Mutating a nanobody against a DUF3019 domain-containing protein from Bowmanella

The target, a DUF3019 domain-containing protein from Bowmanella (possibly one domain of it), has the sequence: MLLLGFATNANQAPAQLLVSPDTCVTINKGRTCYTQVSIEWHLPQTGDYCLFLAGLSEPLACWQNRQQGNWQFEFSSSTSTTLLLKQGNEVLLSQEIQVNWVYESQRRKRNWRLF

The binder is a nanobody (VHH) that starts as: QVKLQESGGGLVQPGGSLRLSCASSVPVSSLALIGWYRQAPGKQRELVAGINSSGRANYADSVKGRFTISRDDAKNTVFLQMNSLTTEDTAVYYCNALLEEGGDYDQYWGQGTQVTVSS

Predicted starting complex, target first:
């Protein structure tokens, strides 16, 4: 029996928070980096969810009675920043948008790939 | 400051199992989220599994049904049981913790542990 159009994805959707790009590059450390960021999220249960940048009290976007969503926004920050997908006060998923720079005032071995 | 120490990585044959551990310097029950990410060569780092302060776990589709995350509050340790491993699971696995203080969130990363699935 083919039921893909009616009940699919609601019970089988993976938990996922996709961020594109996940890295913003600026010229020097400390400068504000700007990039347009696209977000796509999925959770296995329908609910009310909000997307936040850590450190900000206002959500970027909220969805009511959903199990997936997408959003675009202009990211602007001089430091790497955490995205949070929440239900109420409960954090469910997180992702990092890294801020990198071309000219570094101090260099450490092998640190480039973990930022 | 949260320190995270991973262990349990190694070389295993396809179909085998490994158990990763992440010991935390603070109570794991106090973290907003703690879990595992992995990065294979040439790929972006991706979520594997996470467990939040209320014990709710979430898994990436690629590992659901094969991997189980669990939390031992008495030991301040999070475990990742990895079963039915395939070569596509080969990666460096990183523990990551998210600590909430005053409406801000600080991220902490472990050093990473290599998991290699090869015959």
């Amino acid at each position: 029996m083919l039921l893909l159009g009616f009940a699919t994805n609601a019970n089988q959707a993976p938990a996922q928070l996709l961020v594109s790009p996940d890295t913003c590059v600026t010229i020097n450390k400390g400068r504000t980096c700007y990039t347009q960021v696209s977000i796509e999220w999925h959770l296995p249960q329908t609910g009310d969810y909000c997307l936040f940048l850590a450190g900000l009290s206002e959500p970027l976007a909220c969805w009511q009675n959903r199990q997936q969503g997408n959003w675009q926004f202009e990211f602007s920050s001089s430091t790497s920043t955490t995205l949070l997908l929440k239900q109420g006060n409960e954090v469910l998923l997180s992702q990092e948008i890294q801020v990198n720079w071309v000219y570094e005032s101090q260099r450490r071995k092998r640190n480039w790939r973990l930022f | 400051q949260v320190k995270l120490q991973e262990s349990g990585g190694g070389l295993v044959q396809p179909g085998g199992s490994l158990r990763l551990s992440c010991a935390s310097s603070v109570p794991v029950s106090s973290l907003a989220l703690i879990g595992w990410y992995r990065q294979a060569p040439g790929k972006q780092r991706e979520l594997v599994a996470g467990i939040n302060s209320s014990g709710r776990a979430n898994y990436a589709d690629s590992v659901k049904g094969r991997f189980t995350i669990s939390r031992d509050d008495a030991k301040n340790t999070v475990f990742l049981q990895m079963n039915s491993l395939t070569t596509e699971d080969t990666a460096v696995y990183y523990c990551n913790a998210l600590l909430e203080e005053g409406g801000d969130y600080d991220q902490y990363w472990g050093q990473g542990t290599q998991v290699t699935v090869s015959s």

The site centers on the target strand running through E90, V91, L92, L93 and S94. Binder L33, in CDR1, rests on target V91 and L93, while framework Y37 hydrogen-bonds to target S94. CDR2 reaches target E90, V91 and L92 and a loop at A15. In CDR3, Y105 lies against target A54, L84, K86 and V91. Numbering is sequential along each chain, not by an antibody scheme. Every structure and outcome here is predicted, and none rests on a binding measurement. Each variant is made from the current lead and compared with it.

The first variant, L33→P with N52→L, is predicted to bind far worse than the starting design. It yields no reliable binding pose, so only the old contacts offer clues. Binder N52 hydrogen-bonds to target E90 and the backbone of V91, which a leucine side chain cannot do. Proline replaces the leucine covering target V91 and L93 and may distort CDR1. Either mutation could be responsible.

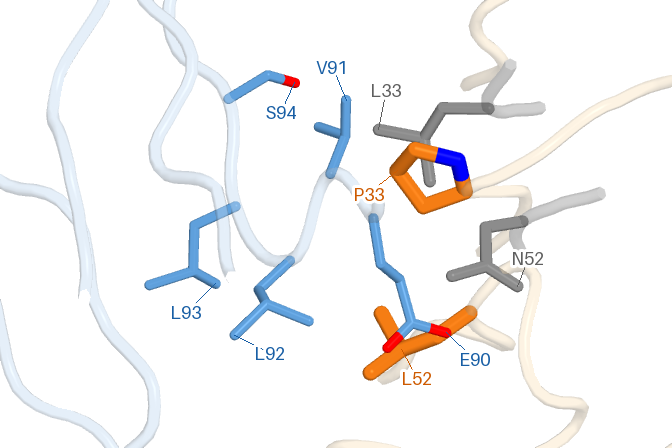
Binder L33→P and N52→L beside target E90 to S94, with old side chains gray, new ones orange and target residues blue. Each close-up shows one of several predicted models, with close polar atoms joined by dashes; the description keeps to bonds found in a majority of the models.

With R56→L and N58→Q in CDR2, predicted binding is greatly improved. Binder R56 hydrogen-bonds to target Q87 and touches L92, whereas leucine settles among target A15, P44 and L92, a nonpolar patch suited to it. Binder N58 leans on target A15; the longer glutamine meets target Q16 and L93 and hydrogen-bonds to the backbone of L17. The pose shifts, and binder Y37 trades its backbone partner from target S94 to E96. The mutations cannot be credited separately, and both enter the current lead.

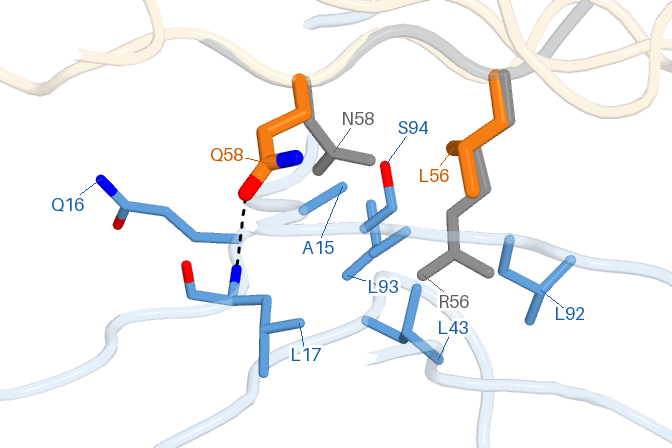
Binder R56→L and N58→Q near target A15, Q16, L17, L92 and L93, with the old binder laid onto the new pose.

Combining S53→A with L98→R is computed to be highly unfavorable. In the current lead, binder S53 only grazes target E90, and binder L98, in CDR3, lightly brushes target T82, L84 and S94. The variant cannot be placed with confidence. A long, charged arginine may fit poorly against this uncharged surface, though the lost serine could also matter.

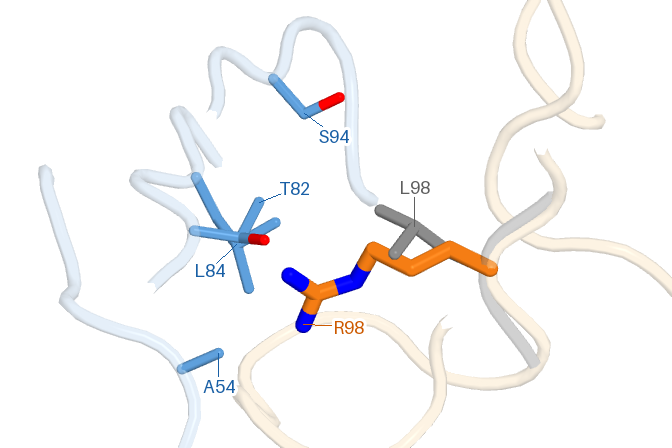
Binder L98→R near target A54, T82, L84 and S94, with the variant laid onto the earlier pose.

The CDR1 pair A32→I and L33→G comes out far behind in the prediction, with no dependable pose. Binder A32 sits on target V91, and binder L33 on target L93. Isoleucine might crowd the first contact, while glycine removes the side chain behind the second and may loosen the loop.

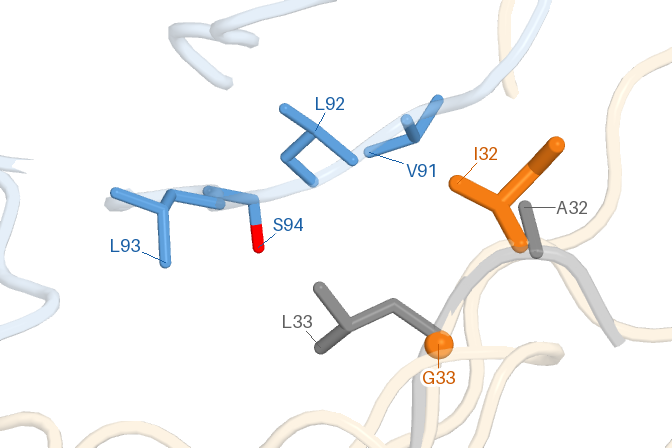
Binder A32→I and L33→G beside target V91 to S94, with the variant laid onto the earlier pose.

S54→I together with D104→E is predicted to be damaging. Isoleucine cannot keep the hydrogen bond from binder S54 to target E90; binder N52 also loses its bond to that glutamate, although S53 gains one. In CDR3, D104 bonds to the backbone of target G55, whereas E104 finds no lasting partner. A nonpolar group beside the target's carboxylate is a plausible part of the cost.

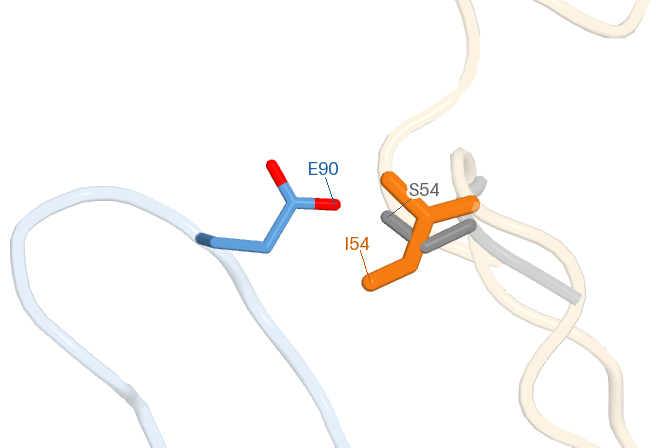
Binder S54→I next to target E90.

When Q58→I is paired with D104→T, predicted binding is sharply reduced, and no trustworthy pose emerges. The original side chains hydrogen-bond to the target backbone, Q58 at L17 and D104 at G55. Isoleucine has neither the reach nor the amide of glutamine, which may explain the result, although the threonine could contribute.

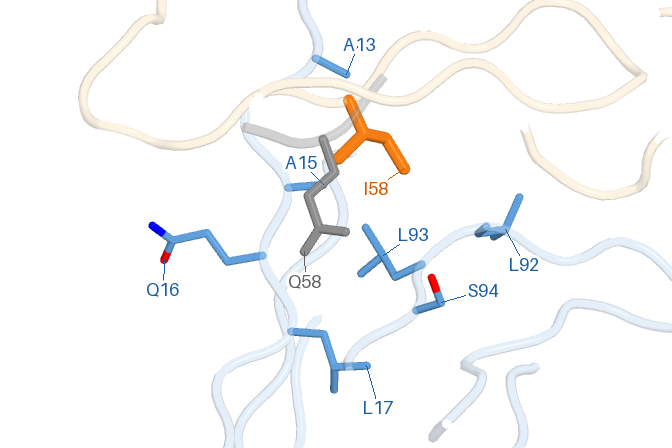
Binder Q58→I among target A15, Q16, L17, L93 and S94.

The single mutation Q107→A, in CDR3, is predicted to be advantageous. Binder Q107 by now only skims target T82 and E96. Alanine makes no steady contact itself, but binder L98 comes to rest on target T82. Trimming a long, underused polar side chain probably lets the neighboring surfaces close up. A107 joins the current lead.

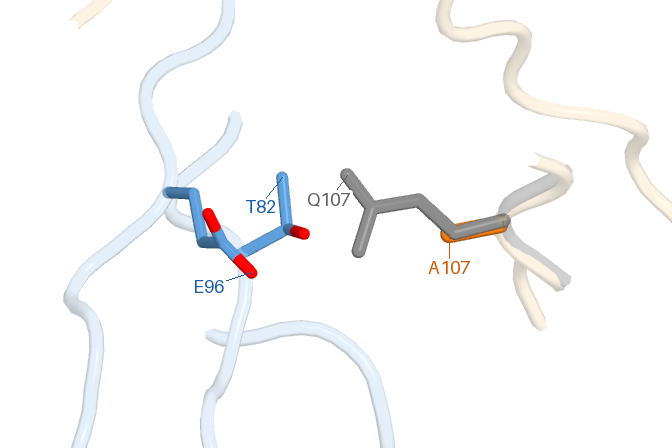
Binder Q107→A near target T82 and E96.

G102→D leaves predicted binding essentially unchanged. Neither glycine nor aspartate at this CDR3 position holds a contact with the target, which is presumably why the added charge is tolerated. The current lead keeps its glycine.

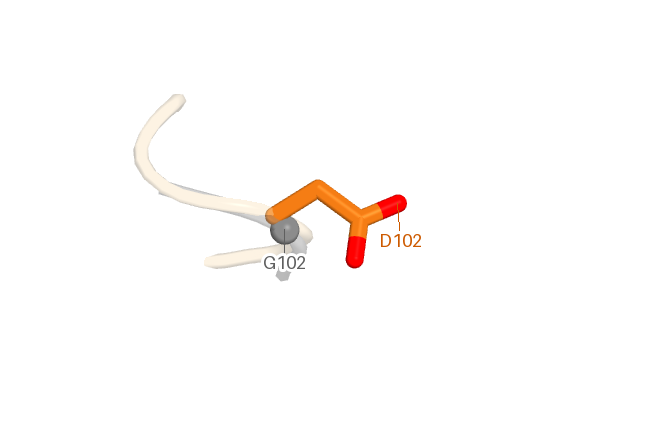
Binder G102→D, with no target residue close enough to be drawn.

A variant carrying N52→Q and D104→I is predicted to bind much worse and has no well-defined pose. Binder N52 hydrogen-bonds to target E90 and the backbone of V91 while touching L92. Glutamine keeps the amide, but its extra methylene may push that group out of register. Isoleucine also cannot reproduce the side-chain bond from binder D104 to target G55, so the cause remains uncertain.

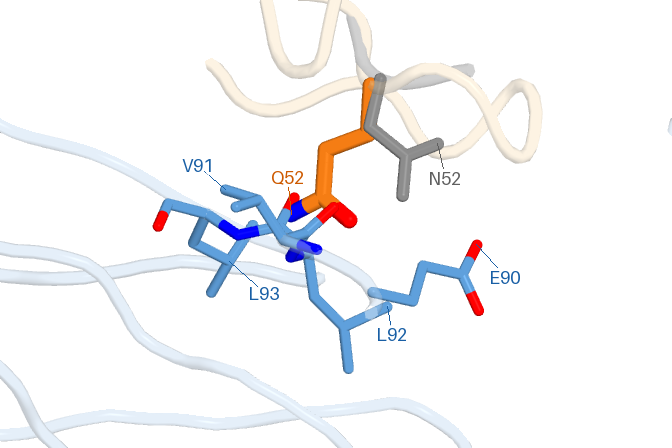
Binder N52→Q beside target E90 to L93, with the variant laid onto the earlier pose.

S54→R with D104→S comes out behind in the prediction. The arginine forms a salt bridge with target E90 in place of serine's hydrogen bond, and binder S104 bonds to the backbone of target A54 instead of G55. These look like reasonable exchanges, but binder L98 loses its hold on target T82. Pairing opposite charges does not guarantee a better interface overall.

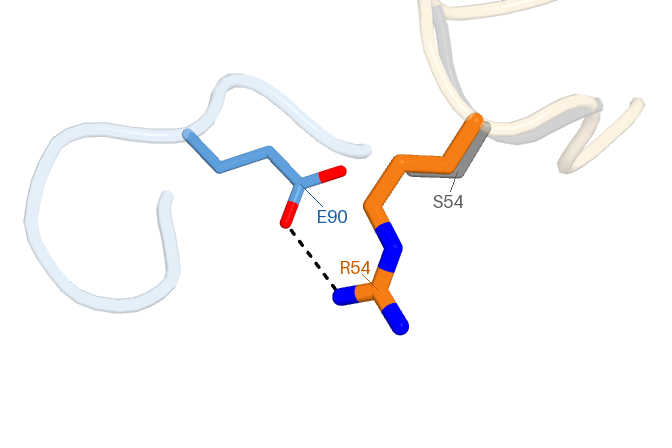
Binder S54→R next to target E90.

On its own, L33→F is computed to be unfavorable. Leucine lies against target L93, whereas the phenyl ring lies against S94. Elsewhere, binder Y59 and K64 lose hydrogen bonds to target Q16, and binder L98 leaves target T82. The ring seems too bulky for this spot, disturbing contacts well beyond CDR1.

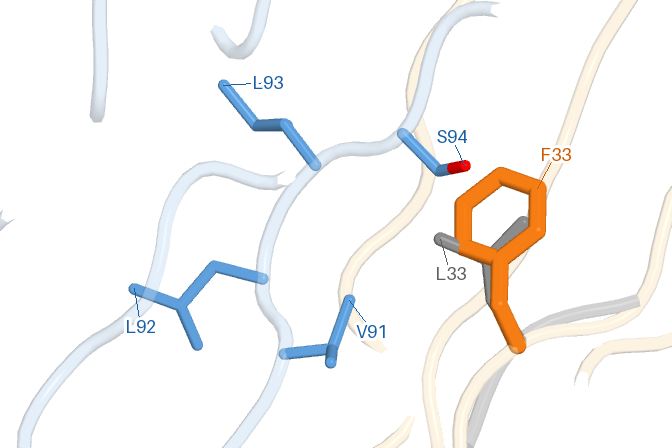
Binder L33→F beside target V91 to S94.

Q58→S and Y105→F together are predicted to be severely damaging, leaving the pose unresolved. In the current lead, binder Q58 touches target Q16 and L93 and bonds to the backbone of S94, a span that serine is probably too short to cover. Binder Y105 lies on target L84, K86 and V91 and hydrogen-bonds to K86. Phenylalanine retains the ring but lacks the hydroxyl.

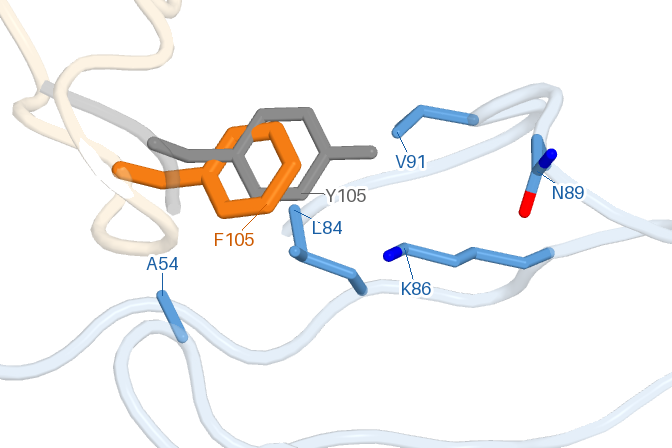
Binder Y105→F among target A54, L84, K86, N89 and V91.

Predicted binding is also greatly reduced by N52→E with Y105→H. The nanobody adopts a different pose, with E52 bonding to target Y103, and H105 touching target T35 and bonding to E74. Both positions abandon their partners around target V91. In the original pose, glutamate would probably be repelled by target E90, and histidine would offer less nonpolar surface to target L84 and V91.

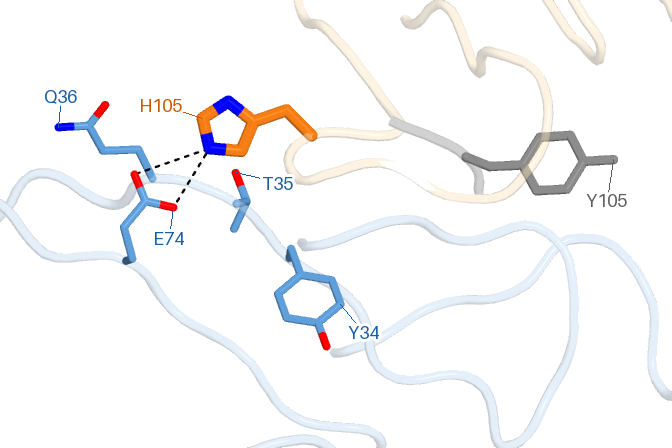
Binder Y105→H near target Y34, T35, Q36 and E74, with the old binder laid onto the new pose.

The variant with L56→F and Y105→F falls far behind in the prediction. Binder F56 keeps leucine's contacts with target A15, P44 and L92 and adds L43. Binder F105 still covers target L84 and V91 but loses both packing and the hydrogen bond at K86. Binder N52 also slips off target L92, and binder L98 off target T82. The missing hydroxyl, crowding by F56, or both may outweigh the added contact.

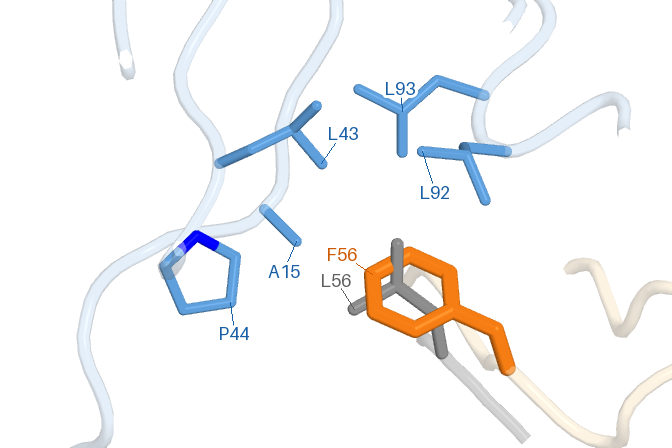
Binder L56→F among target A15, L43, P44, L92 and L93.

L33→T with D104→Q is predicted to bind better. Threonine exchanges leucine's packing on target L93 for a hydrogen bond to S94, matching one small hydroxyl side chain with another. Binder Q104 gives up aspartate's contacts with target G55 and makes no steady new ones, while binder Y105 stops packing against target K86 but keeps its hydrogen bond. The threonine is the more visible explanation, though it is not tested alone, and the bond to target G55 appears dispensable. Both mutations pass into the current lead.

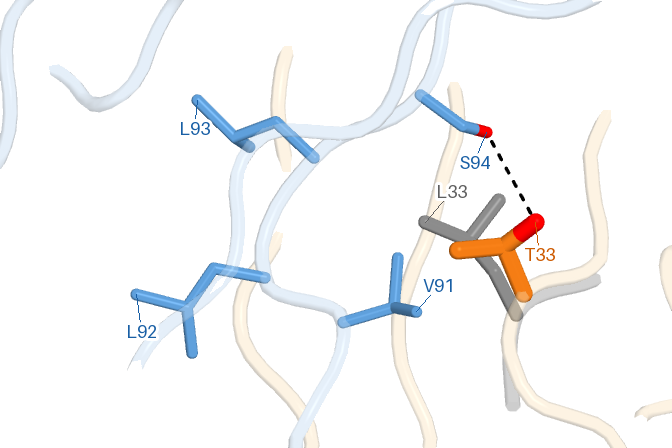
Binder L33→T beside target V91 to S94.

In CDR2, A57→I with Q58→N is computed to be strongly unfavorable. Binder Q58 now bridges the backbones of target L17 and S94 while resting on L93, and binder A57 just brushes target A15. In the variant the pose shifts: N58 bonds to the backbone of target V102 and leans on target Y103, which I57 only grazes. Binder R45 loses its packing on target Q98, and binder Y59 its bond to target Q16. Asparagine may be too short for the bridge, or isoleucine too large beside it.

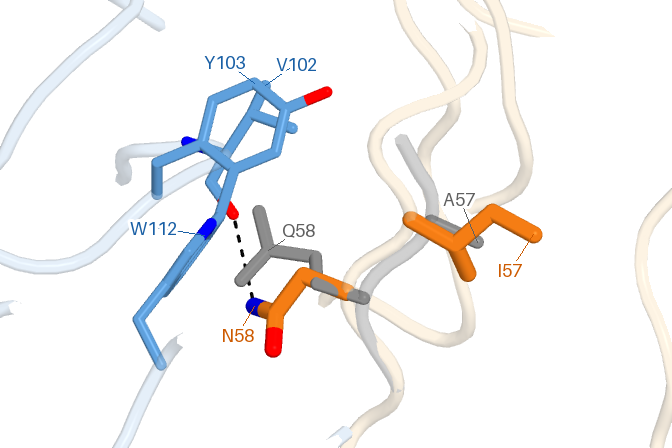
Binder A57→I and Q58→N near target V102, Y103 and W112, with the old binder laid onto the new pose.

The best design overall carries L33→T, R56→L, N58→Q, D104→Q and Q107→A. It is predicted to bind far better than the starting design, with a confidently modelled interface. Its sequence is: QVKLQESGGGLVQPGGSLRLSCASSVPVSSLATIGWYRQAPGKQRELVAGINSSGLAQYADSVKGRFTISRDDAKNTVFLQMNSLTTEDTAVYYCNALLEEGGQYDAYWGQGTQVTVSS

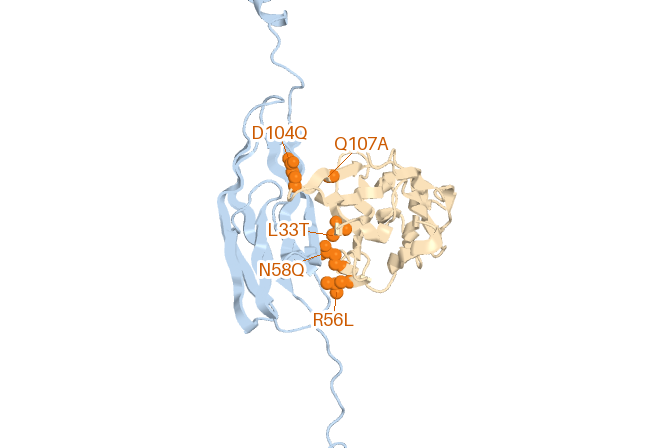
The final complex, with the target pale blue, the binder pale orange and side chains that differ from the start as orange spheres.

Against this target, the predictions favor a binder that follows the strand from E90 to E96, covering its nonpolar side chains and hydrogen-bonding to its backbone. CDR2 carries much of the interface. It offers a small hydroxyl at 54 for target E90, a short amide at 52 for the backbone of target V91, leucine at 56 for target A15, P44 and L92, and glutamine at 58 to link target L17 and S94. In CDR1, small residues are favored, with A32 on target V91 and T33 bonded to target S94.

In CDR3, the predictions favor tyrosine at 105 for target L84, V91 and K86, leucine at 98 for target T82, and a small residue at 107; positions 102 and 104 need no steady contact. The framework contributes too, although it was never mutated: binder Y37, R45 and W109 gather around target E96, binder Q44 meets target T23 and N100, and binder D61 and K64 bond to target Q16.

The predictions argue directly against a bulky phenylalanine at binder position 33. Less certainly, because these mutations come in pairs, they disfavor proline or glycine there, enlarging A32 or S54, replacing N52, shortening Q58 or removing its amide, putting arginine at 98, and taking the hydroxyl from Y105.